Q: The target is large ribosomal subunit protein bL17 from the Patescibacteria group: MKHLQKGRKFGRIRKVRRSLIRSLLNNFIKAEKMVITEAKAKEIRPLIEKMITRAKKNTVSNRRILAKTFVPKQVKKIFEEIAPRYAERHGGYTRIIKLGRRKTGDTSPMAIIEFIK

The starting design is a nanobody: EVQLVESGGGLVQPGGSLRLSCAASRFSSDDVYFYWVRQAPGKGLEWVSEINYDGSSTKYPDSVKGRFTISRDNAKNTLYLQMNSLRPEDTAVYYCAAAEMPRLLGFYFGKLYRGQGTLVTVSS

Backbone model:
């Protein structure tokens, strides 16, 4: 077998990846900080910041867009609590604090992602 | 729930020293990073030190490098911050914090903990 089963495996990987990303995003809104791999932190950070910027305008259209990704409780939190904190800030709502490798398991670099206070 | 309790804050003159302590309750694993953050009056949180799970790696921002030293005693679950050559701009509430690394099985993200803080005032 010469090649990776690219078509079928890639499609399944893409679905699993979207579910993971959605879970990370919802948990981040809930907890406002978390420890994940550095790669995942760098991946989700622009998604979070784009959604916060959009949520500054509390419209039905914007609520629908966020609802595609966030559960109703987190949509409410984004529009009513989080976005108002950053009304005067233009991007840069989060930071990534690099950590080293975890002690056990894989050796992926770890990081903290959190909202700036 | 994990608890972090800071102590050792107080009033000190410029050029002086303080040693902060952080007593931690037992974590569910020993894969725990500690760090110190501070919040000066009217400012946001600033990271000031980090130490990995066994103390083999420490990190500092330029604002405190050479003056602050983080250490840990895993047998006592205690974290320390030695602060030397203190300046008025070091005045802040100092928080001990911990990052418990995620397990590969069952969790995609780890947990973060922060204490209630201890005030350090540097003033003549």
């Amino acid at each position: 077998m010469k090649h990776l089963q690219k078509g079928r495996k890639f499609g399944r990987i893409r679905k699993v990846r979207r579910s993971l990303i959605r879970s990370l995003l919802n948990n981040f809104i809930k907890a406002e900080k978390m420890v994940i791999t550095e790669a995942k932190a760098k991946e989700i950070r622009p998604l979070i910041e784009k959604m916060i910027t959009r949520a500054k305008k509390n419209t039905v259209s914007n609520r629908r867009i966020l609802a595609k990704t966030f559960v109703p409780k987190q949509v409410k939190k984004i529009f009513e609590e989080i976005a108002p904190r950053y009304a005067e800030r233009h991007g840069g709502y989060t930071r990534i604090i690099k950590l080293g490798r975890r002690k056990t398991g894989d050796t992926s670099p770890m990081a903290i992602i959190e909202f700036i206070k | 729930e994990v608890q972090l309790v800071e102590s050792g804050g107080g009033l000190v003159q410029p050029g002086g020293s303080l040693r902060l302590s952080c007593a931690a309750s037992r974590f569910s694993s020993d894969d725990v990073y500690f760090y110190w953050v501070r919040q000066a009056p009217g400012k946001g949180l600033e990271w000031v030190s980090e130490i990995n799970y066994d103390g083999s790696s420490t990190k500092y921002p330029d604002s405190v490098k050479g003056r602050f030293t983080i250490s840990r005693d895993n047998a006592k679950n205690t974290l320390y911050l030695q602060m030397n050559s203190l300046r008025p701009e070091d005045t802040a509430v100092y928080y001990c914090a911990a990052a418990e690394m995620p397990r590969l099985l069952g969790f995609y993200f780890g947990k973060l903990y922060r204490g209630q803080g201890t005030l350090v005032t540097v003033s003549s």

How does it sit on the target?

A: Mainly through CDR3. With each chain numbered sequentially, not by an antibody scheme, binder G110 makes a backbone hydrogen bond with V35 on a target strand, and binder L112 rests against target K33, M34, V35 and I112. Binder F109 meets target N27 and M34, while binder A99, M101 and Y108 touch target V35, M110 and L20, respectively. All structures and effects here are computed, with nothing measured in a lab.

Q: Does Y53E do anything to binding at all?

A: Yes, it greatly strengthens predicted binding. Neither side chain at this CDR2 position keeps a steady target contact, but the pose shifts and binder L112 gains a backbone hydrogen bond with target K33, so the benefit may be indirect. Y53E enters the template, the best design so far, on which each step builds.

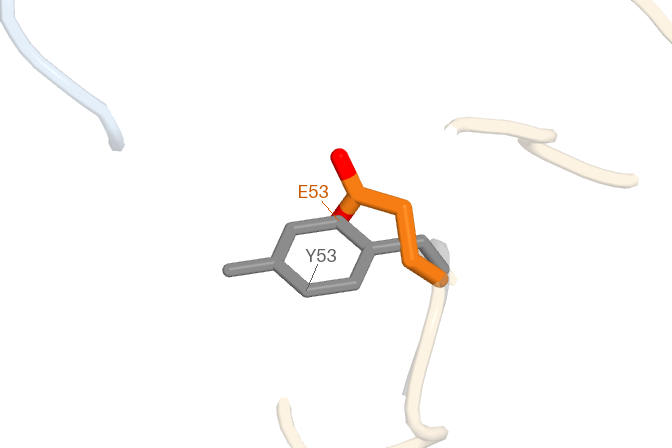
Y53E, with the old binder laid onto the new pose, the old side chain gray and the new orange; target residues, blue in close-ups, are too distant to appear. Each close-up shows one of several predicted models, with close polar atoms joined by dashes; a bond that most other predictions lack is treated as absent in the text.

Q: I'm tempted to drop Y33T from the panel. Would that mean missing a better binder?

A: No, drop it; predicted binding declines. In CDR1, Y33 lies against target R102 and hydrogen-bonds to it. Threonine, probably too short, loses both interactions, and the backbone bond from binder L112 to target K33 also goes.

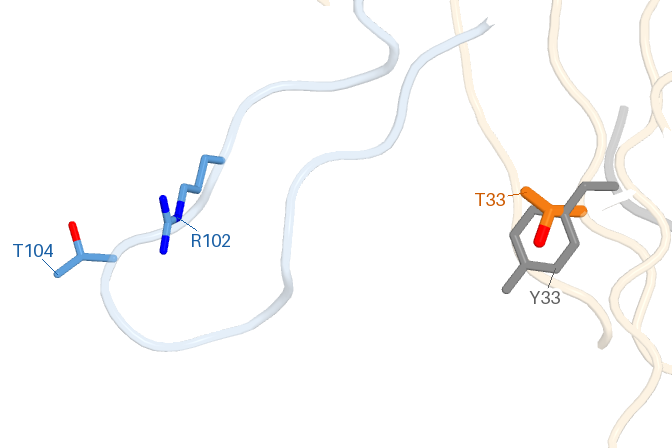
Y33T with target R102 and T104.

Q: Briefly: S28T with F107V, and binding?

A: The pair improves it in the prediction, and both join the template. Position 28 in CDR1 has no lasting target contact either way. In CDR3, valine gives up the phenylalanine's packing against target L20, L24 and I36. The contacts don't explain the gain, and neither mutation can be credited alone.

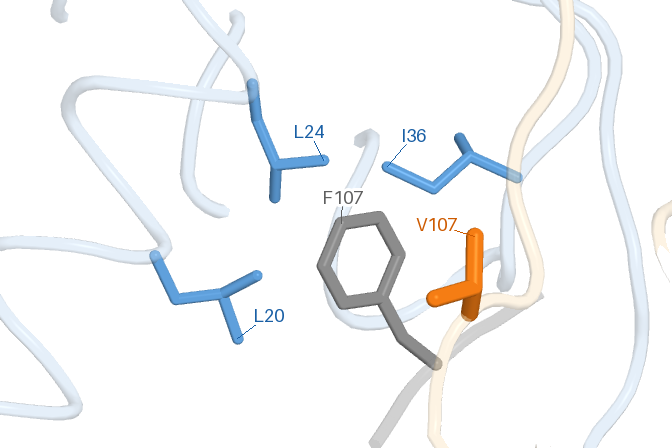
F107V with target L20, L24 and I36.

Q: Were the binder to carry L112W, how would it fare relative to the template?

A: Likely far worse. Leucine fits against target K33, M34, V35 and I112 while its backbone bonds to K33. With tryptophan, no reliable pose emerges, suggesting that the double ring is too bulky for this spot.

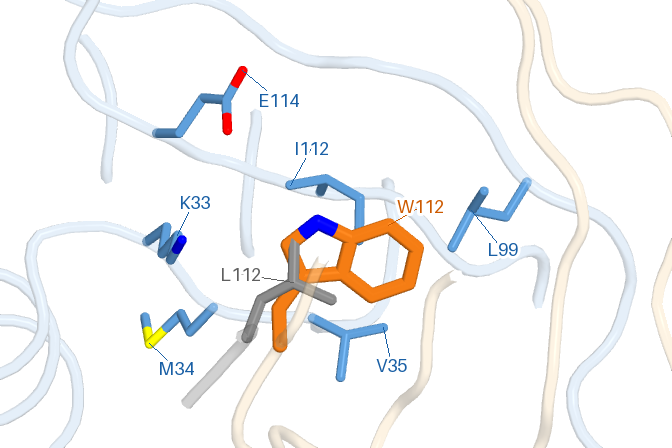
L112W with target K33, M34, V35, L99, I112 and E114.

Q: Does G110R affect binding at all?

A: Yes, it sharply weakens predicted binding. Glycine pairs its backbone with target V35, whereas the arginine variant cannot be placed with confidence. Such a close approach may leave no room for a large side chain.

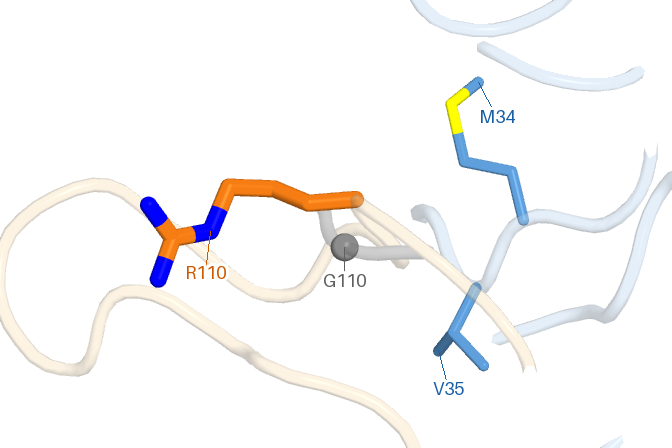
G110R laid onto the earlier design's pose, with target M34 and V35.

Q: Would skipping Y33D mean missing a better binder?

A: No, modelled binding falls steeply. In the current template, binder Y33 only grazes target R102. Aspartate forms a salt bridge with that arginine, but binder F109 loses target M34 and binder R114 stops packing against target K33. The new charge pair apparently cannot make up for packing lost elsewhere.

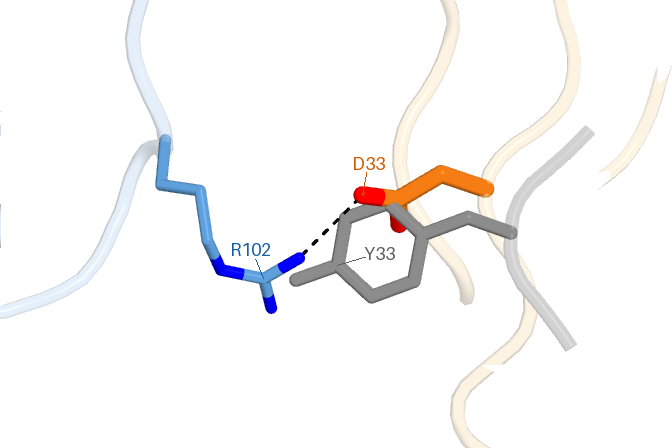
Y33D with target R102.

Q: In short: Y33T with F109Y, and binding?

A: They severely impair it, as computed. Binder position 33 just brushes target R102 either way. Tyrosine at 109 keeps the ring's contacts with target L24, N27 and I36 and adds a hydrogen bond to N27, but loses M34. Binder L45 also leaves target R95. Y33T already hurt an earlier template, so this step doesn't isolate the effect of the added hydroxyl.

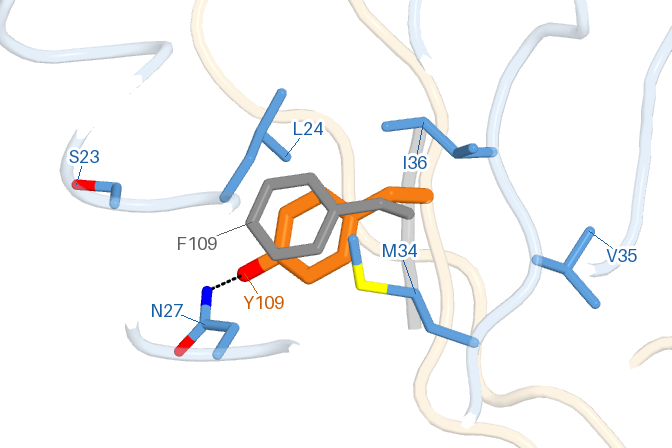
F109Y with target S23, L24, N27, M34, V35 and I36.

Q: How would a binder carrying Y33E compare with the template?

A: It is expected to fare far worse. The tyrosine's slight contact with target R102 gives way to a complex with no dependable pose. As with aspartate, a nearby arginine seems insufficient to make an acid suit this position.

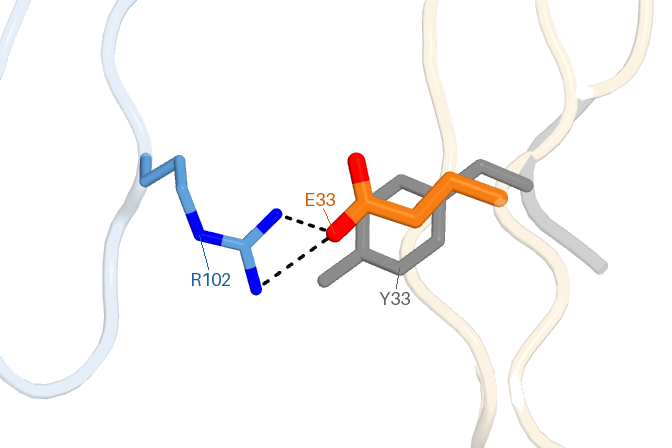
Y33E with target R102.

Q: Does S57Q make any difference to binding?

A: Yes, it weakens it in the prediction. This CDR2 serine lightly touches target K103, while glutamine finds no stable partner. Binder V107 gains packing against target L20, so the contacts offer little explanation for the decline.

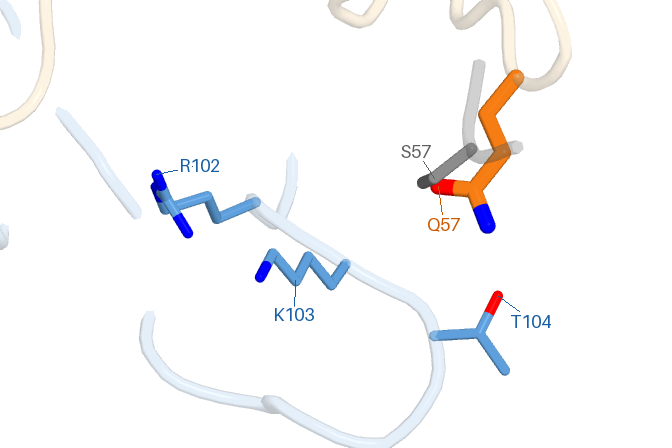
S57Q with target R102, K103 and T104.

Q: I'm inclined to leave out Y33V. Would I miss a better binder?

A: No, predicted binding drops. Valine loses the tyrosine's faint touch on target R102. Since small polar, small hydrophobic and acidic replacements all do worse, the aromatic ring may matter more than its sparse contacts suggest, perhaps by supporting neighbouring loops.

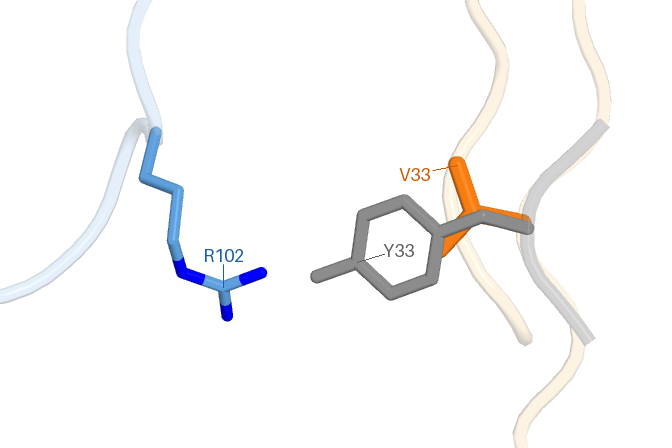
Y33V with target R102.

Q: Briefly: G110F and binding?

A: It is predicted to impair it greatly. The template's backbone bond to target V35 is replaced by no trustworthy pose at all. Arginine and phenylalanine differ chemically yet fare alike, which points to bulk or to a backbone shape that favors glycine.

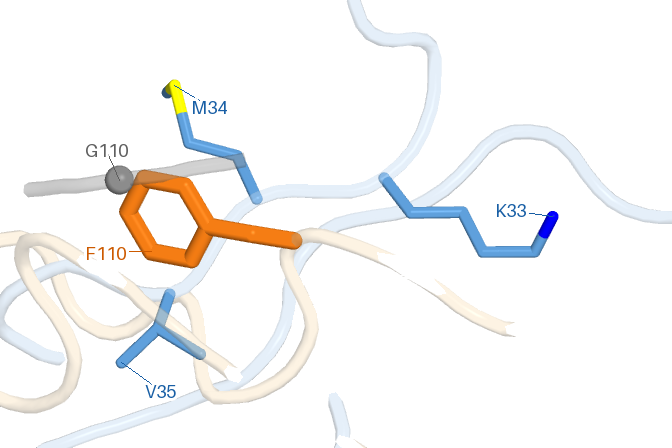
G110F laid onto the earlier design's pose, with target K33, M34 and V35.

Q: With Y108E, how would the binder fare against the target?

A: Likely far worse than the template, where binder Y108 now leans on target R102. Glutamate only skims target L20 and I36, hydrophobic residues that are probably poor company for a charge. Binder M101 and K111 also lose their packing on target V35 and A31, respectively, and binder L112 loses its backbone bond to target K33.

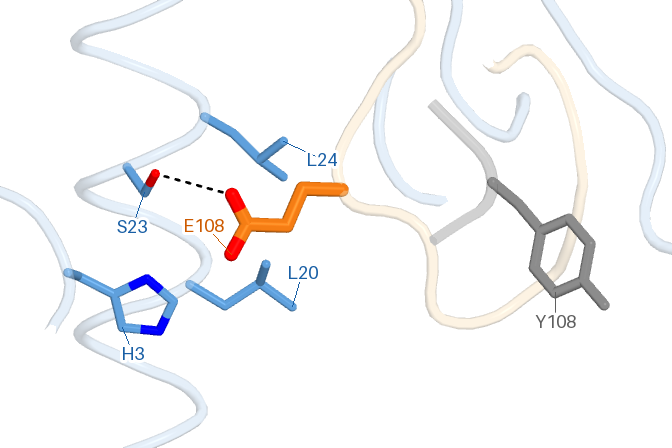
Y108E, with the old binder laid onto the new pose, and target H3, L20, S23 and L24.

Q: Does P102V do anything to binding?

A: Yes, it strengthens modelled binding and joins the template. Neither residue holds a steady target contact, but binder V107 now packs against target L20. Removing proline's backbone constraint may let CDR3 settle more comfortably.

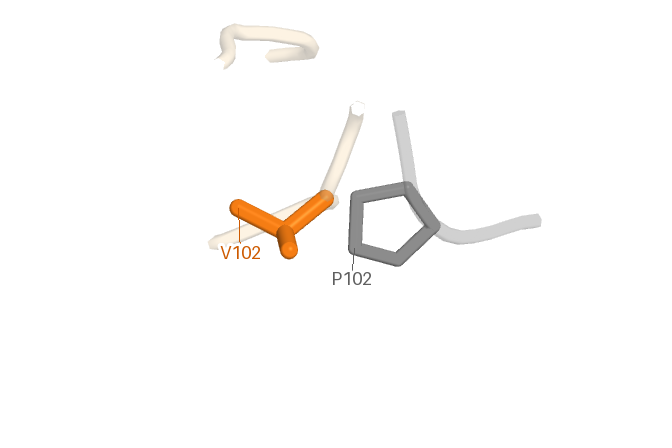
P102V, with no target residue near enough to draw.

Q: If I dropped A99L with F109L, would I be passing over a better binder?

A: No, computed binding declines sharply. In the template, binder A99 touches target V35, and binder F109 spans target L24, N27, M34 and I36. The double mutant has no convincing pose. Crowding at 99, loss of the ring at 109, or both could be responsible.

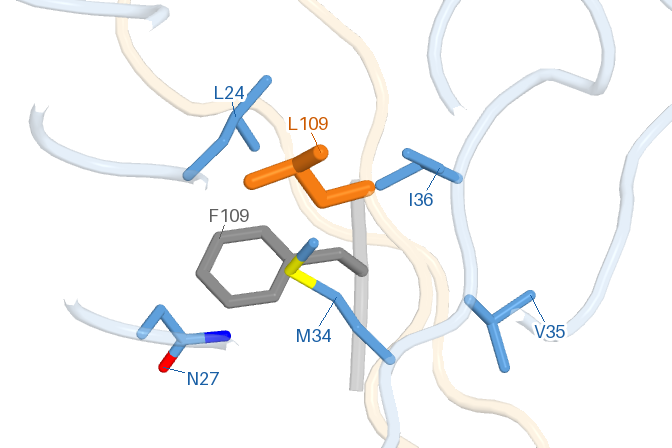
F109L with target L24, N27, M34, V35 and I36.

Q: M101L and binding?

A: It badly impairs predicted binding. Methionine rests on target V35, whereas branched leucine meets target R102 and M110. Binder E53 gains a salt bridge with target R102, and binder Y108 gains hydrogen bonding to target T37. However, binder L45, F109 and R114 lose their packing against target R95, N27 and K33, respectively. The original packing seems worth more than the new polar bonds.

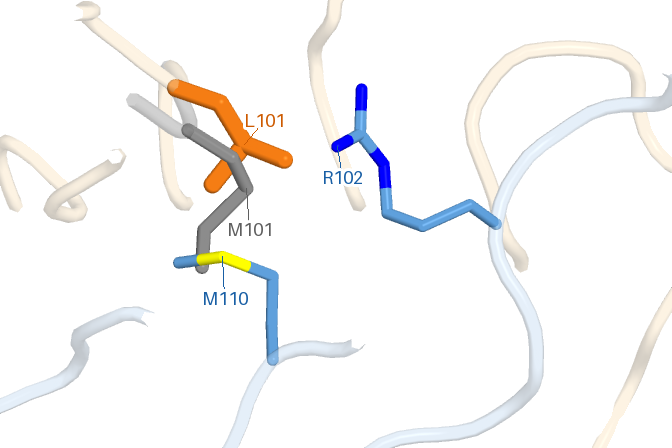
M101L, with the old binder laid onto the new pose, and target R102 and M110.

Q: Were the binder to carry L104V and L112G, how would it compare?

A: Likely far worse than the template, with no reliable pose. Binder L104 only brushes target L20 and S23, while binder L112 covers target K33, M34, V35 and I112. Stripping away the latter side chain is the more plausible cause, though this step doesn't separate the mutations.

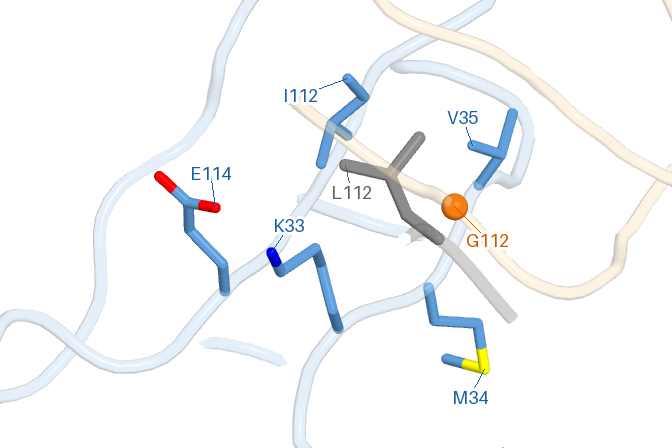
L112G with target K33, M34, V35, I112 and E114.

Q: Do Y108W and K111Y together change binding at all?

A: Yes, they are predicted to weaken it. In this template, either ring at 108 makes only glancing contact with target V35, I36, T37 and M110. Tyrosine at 111 keeps the lysine's contact with target A31 and adds packing and a hydrogen bond with target N27. Binder L105 gains target S19, but binder Y35 loses target V35 and binder V107 loses target I36. Those hydrophobic losses may outweigh the gains, though neither mutation can be singled out.

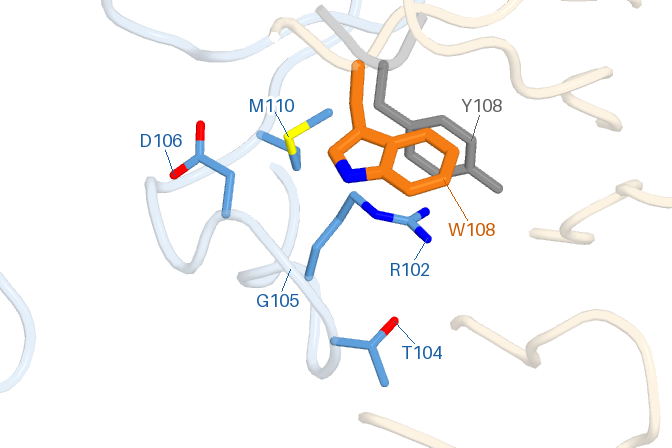
Y108W with target R102, T104, G105, D106 and M110.

Q: Which design comes out best overall?

A: The one carrying S28T, Y53E, P102V and F107V, which has a confidently modelled interface and is predicted to bind far better than the start: EVQLVESGGGLVQPGGSLRLSCAASRFTSDDVYFYWVRQAPGKGLEWVSEINEDGSSTKYPDSVKGRFTISRDNAKNTLYLQMNSLRPEDTAVYYCAAAEMVRLLGVYFGKLYRGQGTLVTVSS

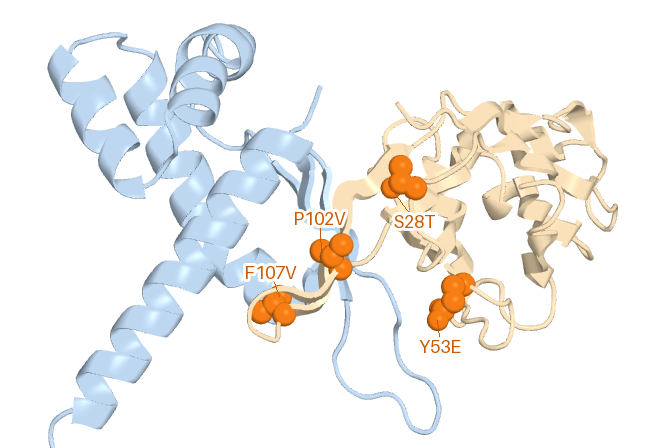
The whole final complex, with the target pale blue, the binder pale orange and side chains that differ from the start as orange spheres.

Q: So what does this target want from a binder?

A: The predictions favor a CDR3 that pairs with the target's strand, G110 bonding to target V35 and L112 to target K33. They favor glycine at 110, leucine at 112, a flexible methionine at 101 and tyrosine at 33. Binder A99 on target V35 and F109 across target L24, N27, M34 and I36 also look worth keeping, although they change only in paired mutations.

Around that core, binder L105 and V107 cover target L20, and binder Y35, L45 and W47 extend the packing to target V35, R95, I97, L99 and G100. Binder R114 forms a salt bridge with target E114, despite lying near the like-charged target R95.

The predictions disfavor bulky replacements at binder 110 and 112, acids at 33 and 108, and new polar bonds gained at the expense of existing packing. The favorable single mutations, Y53E and P102V, lie outside steady contact with the target and leave the core side chains unchanged.